Editing a minibinder against 6-carboxy-5,6,7,8-tetrahydropterin synthase

The target was 6-carboxy-5,6,7,8-tetrahydropterin synthase from Bacteroidota.

Target sequence: MKTVRITKEINFEMAHALYGHDGPCKDIHGHSYKLTVTLRGKPIDDSASPKFGMVMDFADLKRILKSKVTDEFDHAVLVWDQSPFAKMAQDPLYGNIIPVSFQPTCENILLEIVRRVRPELPDGVELASMRLRETATSYAEWQAEDPN

Starting binder sequence: GKSFVEIAEKELKKLAEKAKKAIRENDMDEKDFKKLLMEFHEDSIVKIQKRLREMKDPKEEEKFMDKVTKAFKKLVKELKEEYKKKRRRRNFR

Folding the sequences together gives this model.
């Protein structure tokens, strides 16, 4: 019985404001993010299972990514909840400001997504890696083998 | 001179008028409008942050944020109403 990796990619639009950043004002901007999620596990070996032969159904993974990531983050502007911008949060309908408990860098957004998604995976399925691409040339990556 | 609140409110109103013009002049679907609102939020934060960096007194900063946040939220509501009005006019044609 062999371990296999499976990968799903999703895209979403998100902006972030970095409080206390010493760069130019134009560093506050939106991006077309690509999230790449790689799982590992053994294909289900029960022929009576409706998921026979899968590590995990991609439709179930899609549902988790929607509920834990894109439902909140797509078309949102993330701000640190200790920044003065947190007061600007209002009705979540259309173009919403979302206060978060971390400075919303690509790295910290990625770590929050890992934190949300990992517990949702079925027994026997491991999150192997995750990548959050911010631009055509830059991304952050988390790998399960890296030390805590 | 002008107060930091007056400067920021004028800048936010200018951003809102640009956004309203885009709504009136374009046939926006819901995805287009969500993107326009996201950009308005982002641009508004840029303007507000610039004014905050010029202040030295935390009490002045708090007062500023209270006033400009109220103005910002009113403008967001106006943008949503402009979009709804444009959508209703199209539907009744």
């Amino acid at each position: 019985m062999k371990t296999v990796r499976i990968t799903k990619e999703i895209n979403f639009e998100m902006a972030h404001a970095l409080y206390g950043h010493d760069g130019p004002c134009k560093d506050i901007h939106g991006h077309s993010y690509k999230l790449t999620v790689t799982l590992r596990g053994k294909p289900i070996d029960d022929s009576a299972s409706p998921k026979f032969g899968m590590v995990m159904d991609f439709a179930d993974l899609k549902r988790i990514l929607k509920s834990k990531v894109t439902d909140e983050f797509d078309h949102a502007v993330l701000v640190w909840d200790q920044s003065p911008f947190a007061k600007m949060a209002q009705d979540p309908l259309y173009g919403n400001i979302i206060p978060v408990s971390f400075q919303p860098t690509c790295e910290n957004i990625l770590l929050e997504i890992v934190r949300r998604v990992r517990p949702e995976l079925p027994d026997g399925v491991e999150l192997a890696s995750m990548r959050l691409r911010e631009t055509a040339t830059s991304y952050a990556e988390w790998q399960a083998e890296d030390p805590n | 001179g002008k107060s930091f609140v007056e400067i920021a409110e004028k800048e936010l109103k200018k951003l809102a008028e640009k956004a309203k013009k885009a709504i009136r002049e374009n046939d926006m679907d819901e995805k287009d409008f969500k993107k326009l609102l996201m950009e308005f939020h982002e641009d508004s934060i840029v303007k507000i942050q610039k004014r905050l960096r010029e202040m030295k007194d935390p009490k002045e900063e708090e007062k500023f944020m209270d006033k400009v946040t109220k103005a910002f939220k009113k403008l967001v509501k106006e943008l949503k109403e402009e979009y709804k009005k444009k959508r209703r006019r199209r539907n009744f044609r």

All structures and binding outcomes here were computed predictions, not measurements.

The first candidate made the edit E30->R in helix 2 of the starting binder, which served as the parent, the design to beat. E30 had no consistent target contact. The predicted effect on binding was neutral, and the edit was left behind. Arginine found no lasting partner either, which probably explains why reversing the charge mattered little.

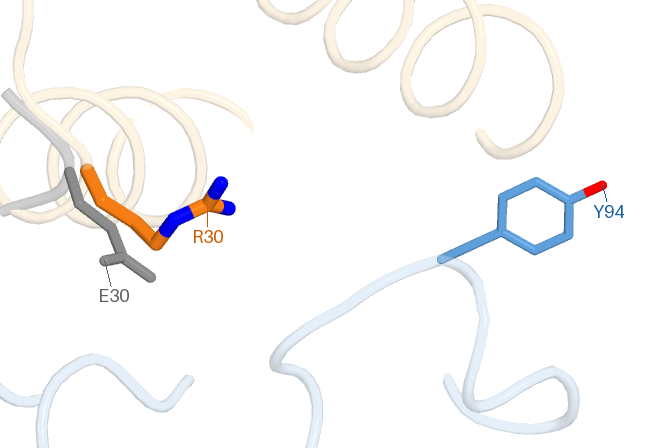
E30->R near target Y94, with the old side chain gray, the new one orange and target residues blue. Throughout, dashed lines are the polar contacts of just the one model drawn; a bond that most other predictions lack is treated as absent in the text.

Q49->L replaced a helix 2 glutamine that lay against target F85. Introducing it was predicted to lower binding sharply, and the model could no longer place the binder reliably. Leucine would ordinarily suit an aromatic neighbor, so glutamine's reach or polar tip may have mattered.

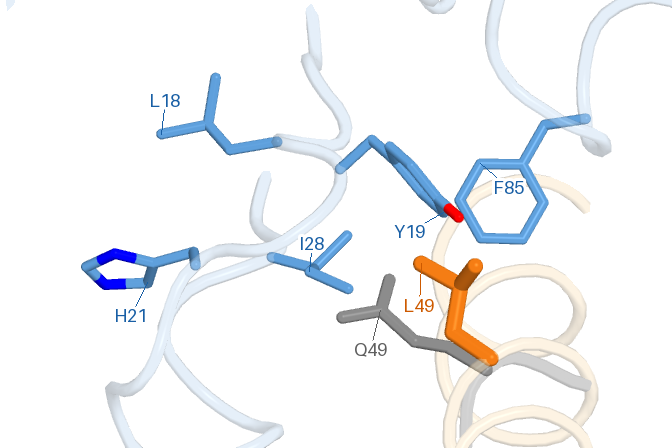
Q49->L, overlaid on the parent's pose, near target L18, Y19, H21, I28 and F85.

In F33->L + F72->S + V76->L, F33 had no regular partner, while in helix 3, F72 rested on target M88 and I97 and V76 grazed target Q90. The target was predicted to be bound far worse, with no dependable arrangement. Trading a large hydrophobic ring for serine was a plausible cause, though that edit was not isolated.

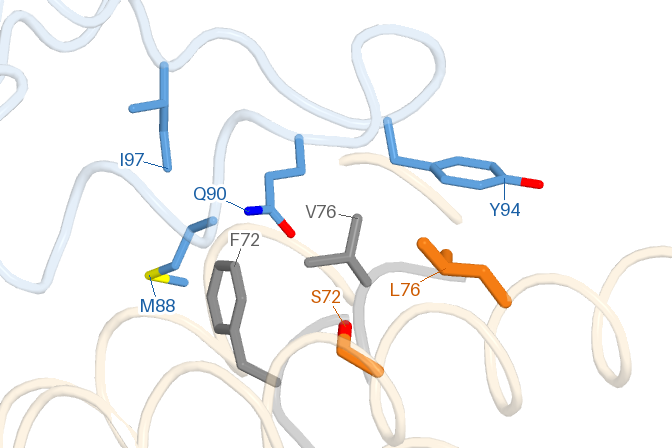
F72->S and V76->L near target M88, Q90, Y94 and I97.

K35->R + L52->F + F72->Y changed a lysine that brushed target E13 and H75, a leucine against target P84, and the ring on target M88 and I97. The binder was predicted to hold on far more loosely, and its placement was uncertain. Extra bulk at 52 or a hydroxyl at 72 might have fitted poorly against these nonpolar residues.

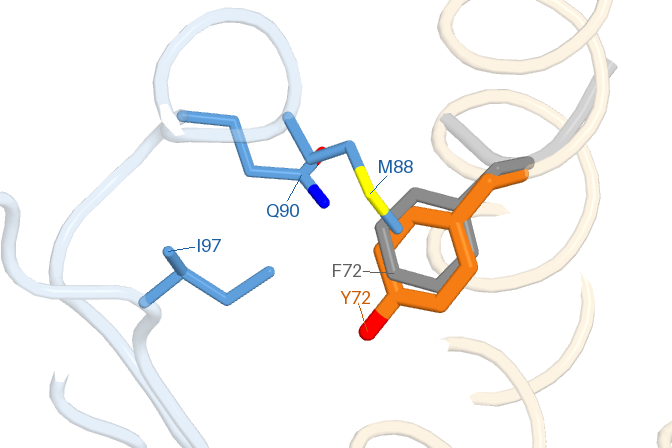
F72->Y, overlaid on the parent's pose, near target M88, Q90 and I97.

E42->L altered a helix 2 glutamate that touched target A15, I28 and H29 and hydrogen-bonded to the backbone of target H29 and G30. It rendered the binder much less potent in the prediction, with no trustworthy complex. Leucine could not make those bonds, and its shorter, branched shape may have offered little in return.

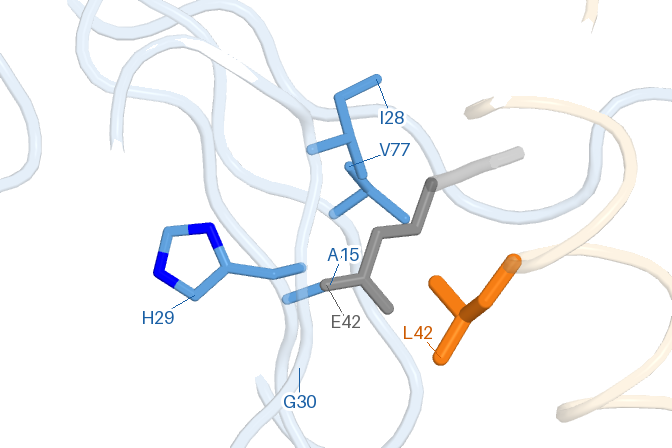
E42->L near target A15, I28, H29, G30 and V77.

K34->Y + I48->V + L52->F changed three helix 2 residues, which met target H75, M88 and P84, respectively. With these edits, the binder was expected to bind far worse and had no convincing position. L52->F had now appeared in two large predicted losses, making it a suspect without proving it responsible.

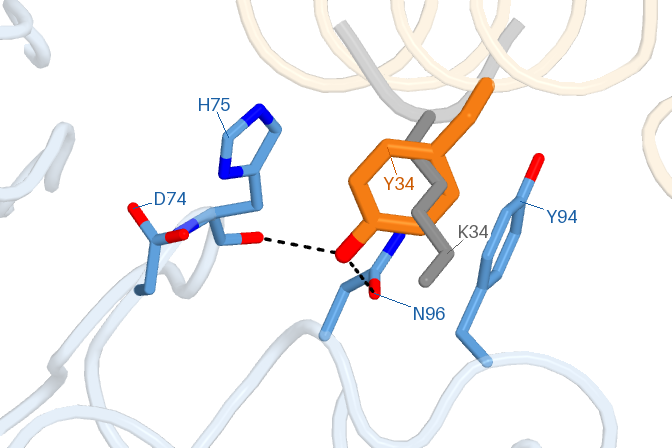
K34->Y near target D74, H75, Y94 and N96.

In E30->K + I45->T + E62->K, E30 had no stable partner, I45 in helix 2 nestled against target A17, F85 and M88, and E62 in helix 3 skimmed target K87. The predicted effect was a large reduction in binding, and the docking was unreliable. Threonine may have been too small and polar for that hydrophobic patch, and K62 could have repelled target K87.

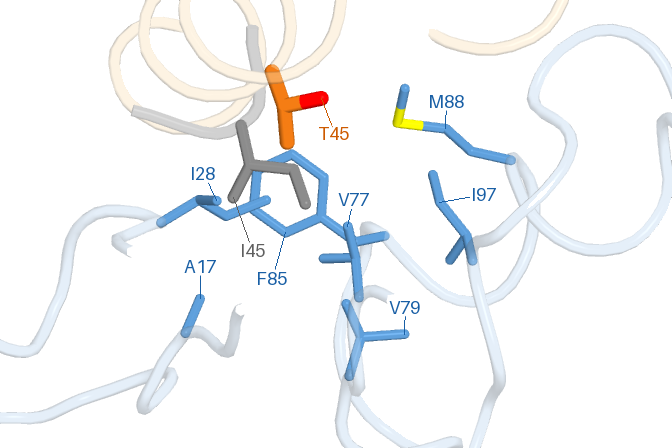
I45->T near target A17, I28, V77, V79, F85, M88 and I97.

M65->R replaced a helix 3 methionine lying across target P84 and M88. Introducing arginine was predicted to weaken binding greatly, and no credible complex emerged. A positive charge probably suited this nonpolar surface badly, especially beside target K87.

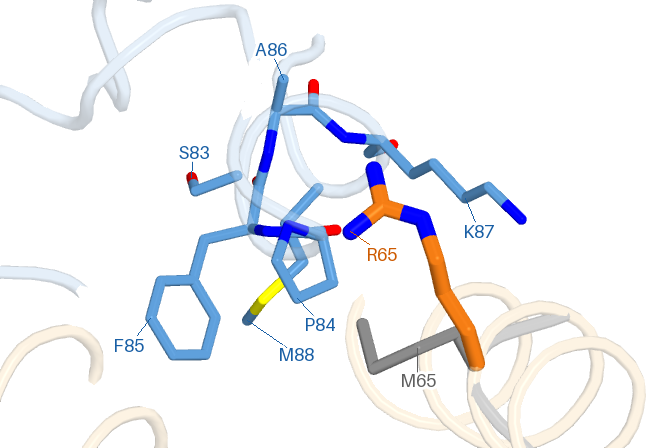
M65->R, overlaid on the parent's pose, near target P84, F85, K87 and M88.

M65->H changed the same contact with target P84 and M88. The target was again predicted to be bound far worse, with the binder's position unresolved. Histidine is mostly uncharged, so the two results together suggested a need for a flexible, hydrophobic side chain, beyond simply avoiding charge.

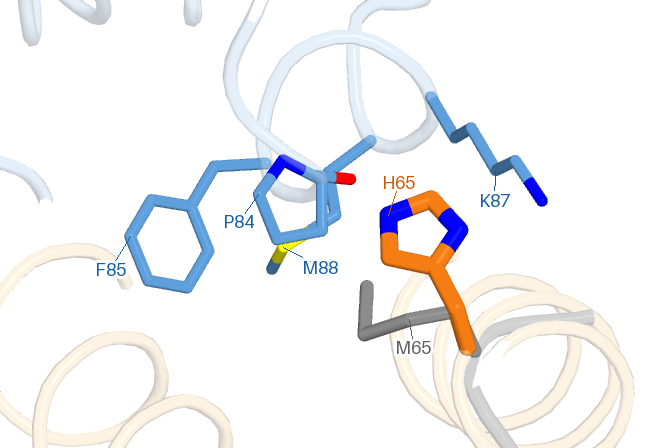
M65->H, overlaid on the parent's pose, near target P84, F85, K87 and M88.

K31->R edited a helix 2 lysine that only glanced off target H75. Afterward, the binder was predicted to hold on more tightly, and this candidate became the parent. Arginine made the same faint contact, so the contacts did not explain the gain.

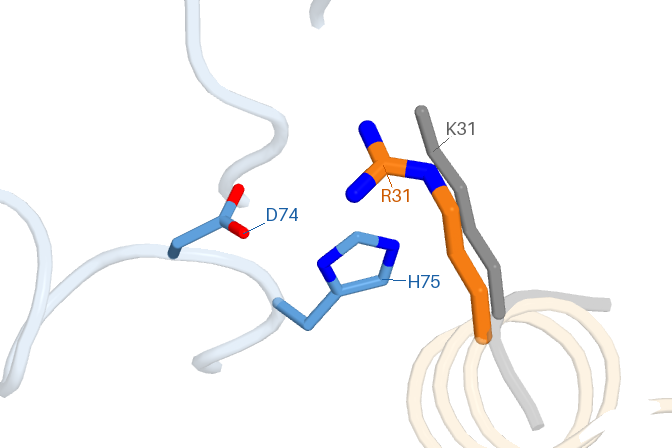
K31->R near target D74 and H75.

K35->T shortened a nearby lysine, also in light contact with target H75. The prediction made the binder less potent, and the edit was dropped. Threonine had no lasting contact and the binder sat differently on the target, hinting that this peripheral residue helped set its position.

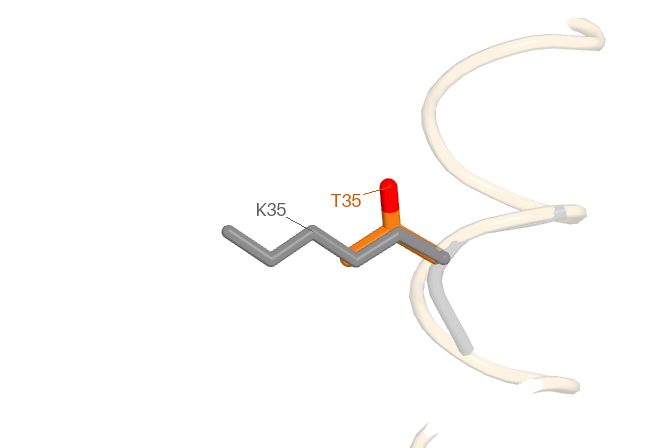
K35->T, with the parent overlaid on the new pose and no target residue close enough to draw.

In L37->P + Q49->N + E62->F, L37 had no regular contact, Q49 met target F85, and E62 brushed target K87. With these edits, the binder was expected to bind far worse and could not be placed with confidence. Proline probably disturbed helix 2, and asparagine may have lacked glutamine's reach.

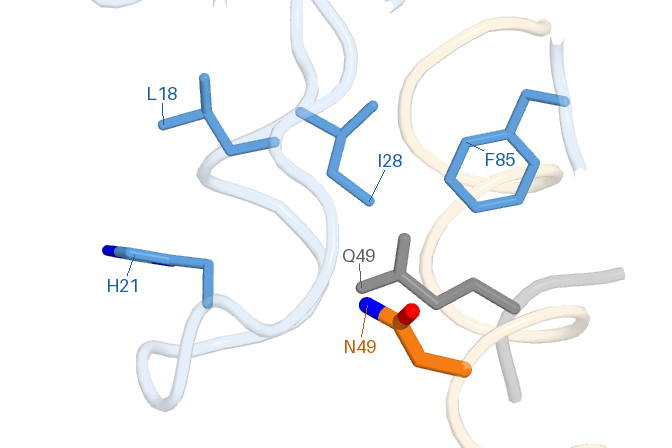
Q49->N, overlaid on the parent's pose, near target L18, H21, I28 and F85.

L37->M + T69->A + V76->A changed the uninvolved L37 and two helix 3 residues, T69 against target K87 and M88 and V76 against target Q90. The predicted effect was an improvement, and all three edits entered the new parent. M37 just reached target Y94, A69 kept target K87, and A76 only grazed target Q90. Binder I45 gained target I28, while binder E42 lost its hydrogen bonds to target H29 and G30. Smaller side chains may have let the helices settle differently, but no single edit could take the credit.

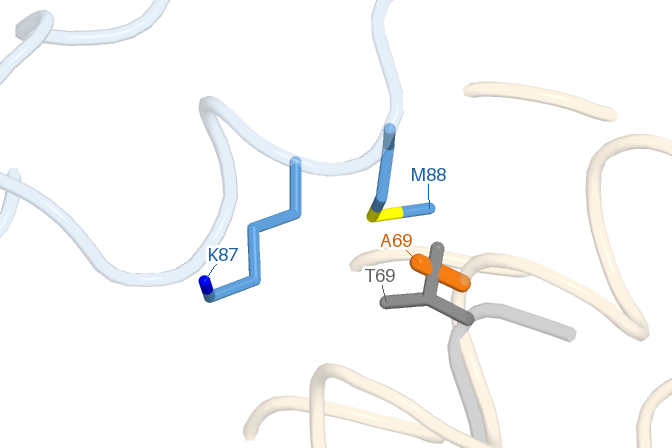
T69->A near target K87 and M88.

In I45->Y + E61->P + K73->R, I45 lay among target A17, I28, F85 and M88, and E61 had no consistent partner. K73, in helix 3, touched target M88 and hydrogen-bonded to the backbone of target K87. Introducing these edits was predicted to lower binding sharply. R73 kept the lysine's contacts and P61 made none, while Y45 gained target D27 but lost target M88. Binder V46, Q49 and L52 lost their contacts with target I28, F85 and P84, respectively. The bulky tyrosine may have levered helix 2 away, though proline could also have distorted helix 3.

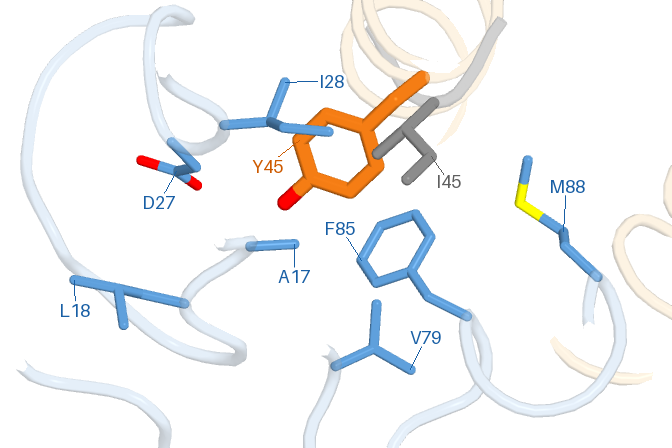
I45->Y near target A17, L18, D27, I28, V79, F85 and M88.

I45->N + R53->N changed the same isoleucine and a helix 2 arginine that skimmed the target's G23, P24 and C25 loop. The target was predicted to be bound far worse, and the complex was poorly defined. A polar amide probably suited the hydrophobic surroundings of position 45 badly, although R53->N may have contributed.

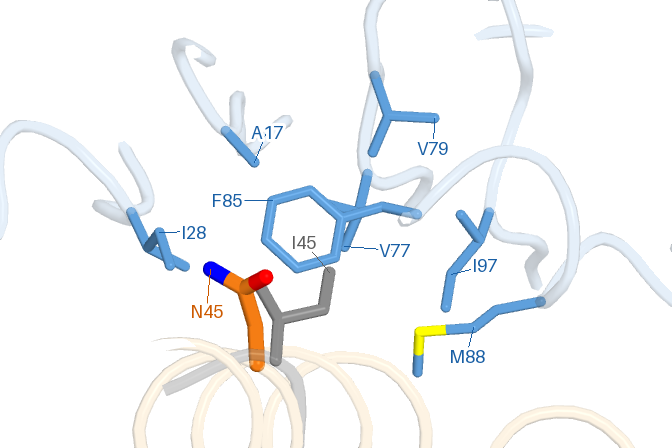
I45->N, overlaid on the parent's pose, near target A17, I28, F85, M88 and I97.

K35->Q + R53->L replaced residues in light contact with target H75 and the target's P24 loop, respectively. The binder was predicted to hold on more loosely, so the parent stayed. Q35 hydrogen-bonded to target H75, L53 settled against target P24, and binder R31 formed a salt bridge with target D74. However, binder E30, F33 and K34 all lost contact with target Y94, which may have outweighed those gains.

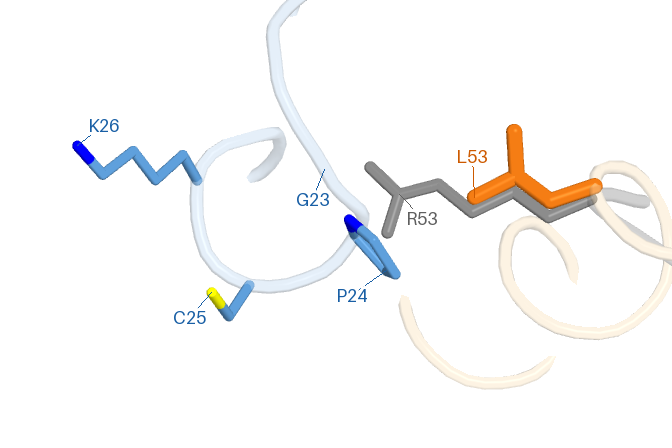
R53->L near target G23, P24, C25 and K26.

H41->N + E42->M changed adjacent helix 2 residues. H41 hydrogen-bonded to target Q90 and touched target N96 and I97, while E42 by now touched only target A15. The pair rendered the binder more potent in the prediction and was carried forward. N41 retained target Q90 and I97, and M42 spanned target A15, I28, H29 and G30. Binder K80 gained a hydrogen bond to the backbone of target G95, while binder K73 lost its bond to target K87. Unlike the earlier leucine, methionine replaced a glutamate that had already lost its hydrogen bonds, and its long, unbranched chain may have fitted better. Neither edit was tested alone.

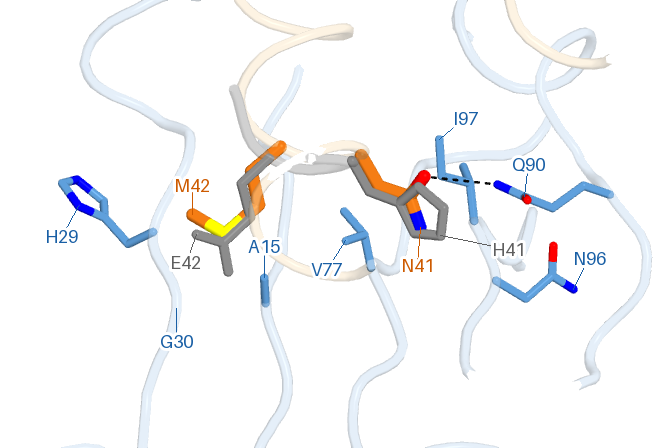
H41->N and E42->M near target A15, H29, G30, Q90, N96 and I97.

V46->K replaced a helix 2 valine resting on target I28. With this edit, the binder was expected to bind about equally well, and the parent was kept. Lysine still touched target I28, probably through its hydrocarbon stem, with its charge free to face water.

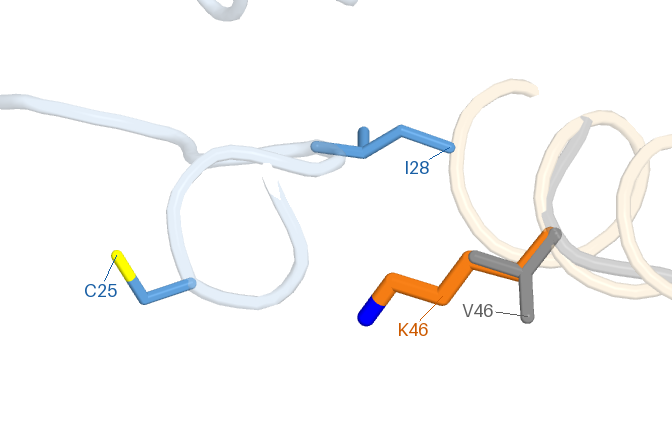
V46->K near target C25 and I28.

The best design overall carried K31->R + L37->M + H41->N + E42->M + T69->A + V76->A. It was predicted to bind far better than the starting binder, with a confidently modelled interface.

Final binder sequence: GKSFVEIAEKELKKLAEKAKKAIRENDMDERDFKKLMMEFNMDSIVKIQKRLREMKDPKEEEKFMDKVAKAFKKLAKELKEEYKKKRRRRNFR

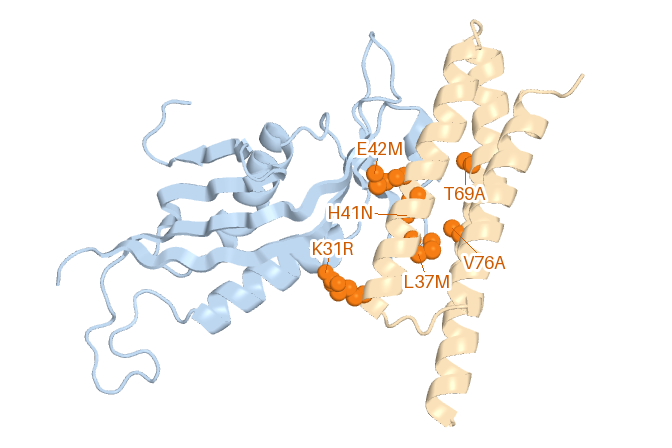
The final complex, with the target pale blue, the binder pale orange and side chains that differ from the start as orange spheres.

Overall, the predictions favored hydrophobic cover of target P84, F85, M88 and I97 by binder I45, I48, L52, M65 and F72. The clearest evidence was for methionine at 65, since the others changed only in combinations. They also favored glutamine at binder 49 beside target F85 and, together with N41, methionine at binder 42 against target A15, I28, H29 and G30.

Around that core, the favored design had arginine at 31, lysine at 35 and small residues at 69 and 76. Binder M38 covered target E13, M14, A15 and H75, binder N41 and K80 hydrogen-bonded to target Q90, and binder D66 formed a salt bridge with target K87. Binder E30, F33, K34, K80, Y83 and K84 surrounded target Y94. Binder positions 30 and 46 tolerated a positive charge.

The predictions argued against arginine or histidine at binder 65, leucine at 49, threonine at 35, and leucine in place of a hydrogen-bonded E42. Less certainly, they argued against polar or bulky replacements at 45, phenylalanine at 52, hydroxyl-bearing residues at 72, prolines within the helices, and giving up contact with target Y94.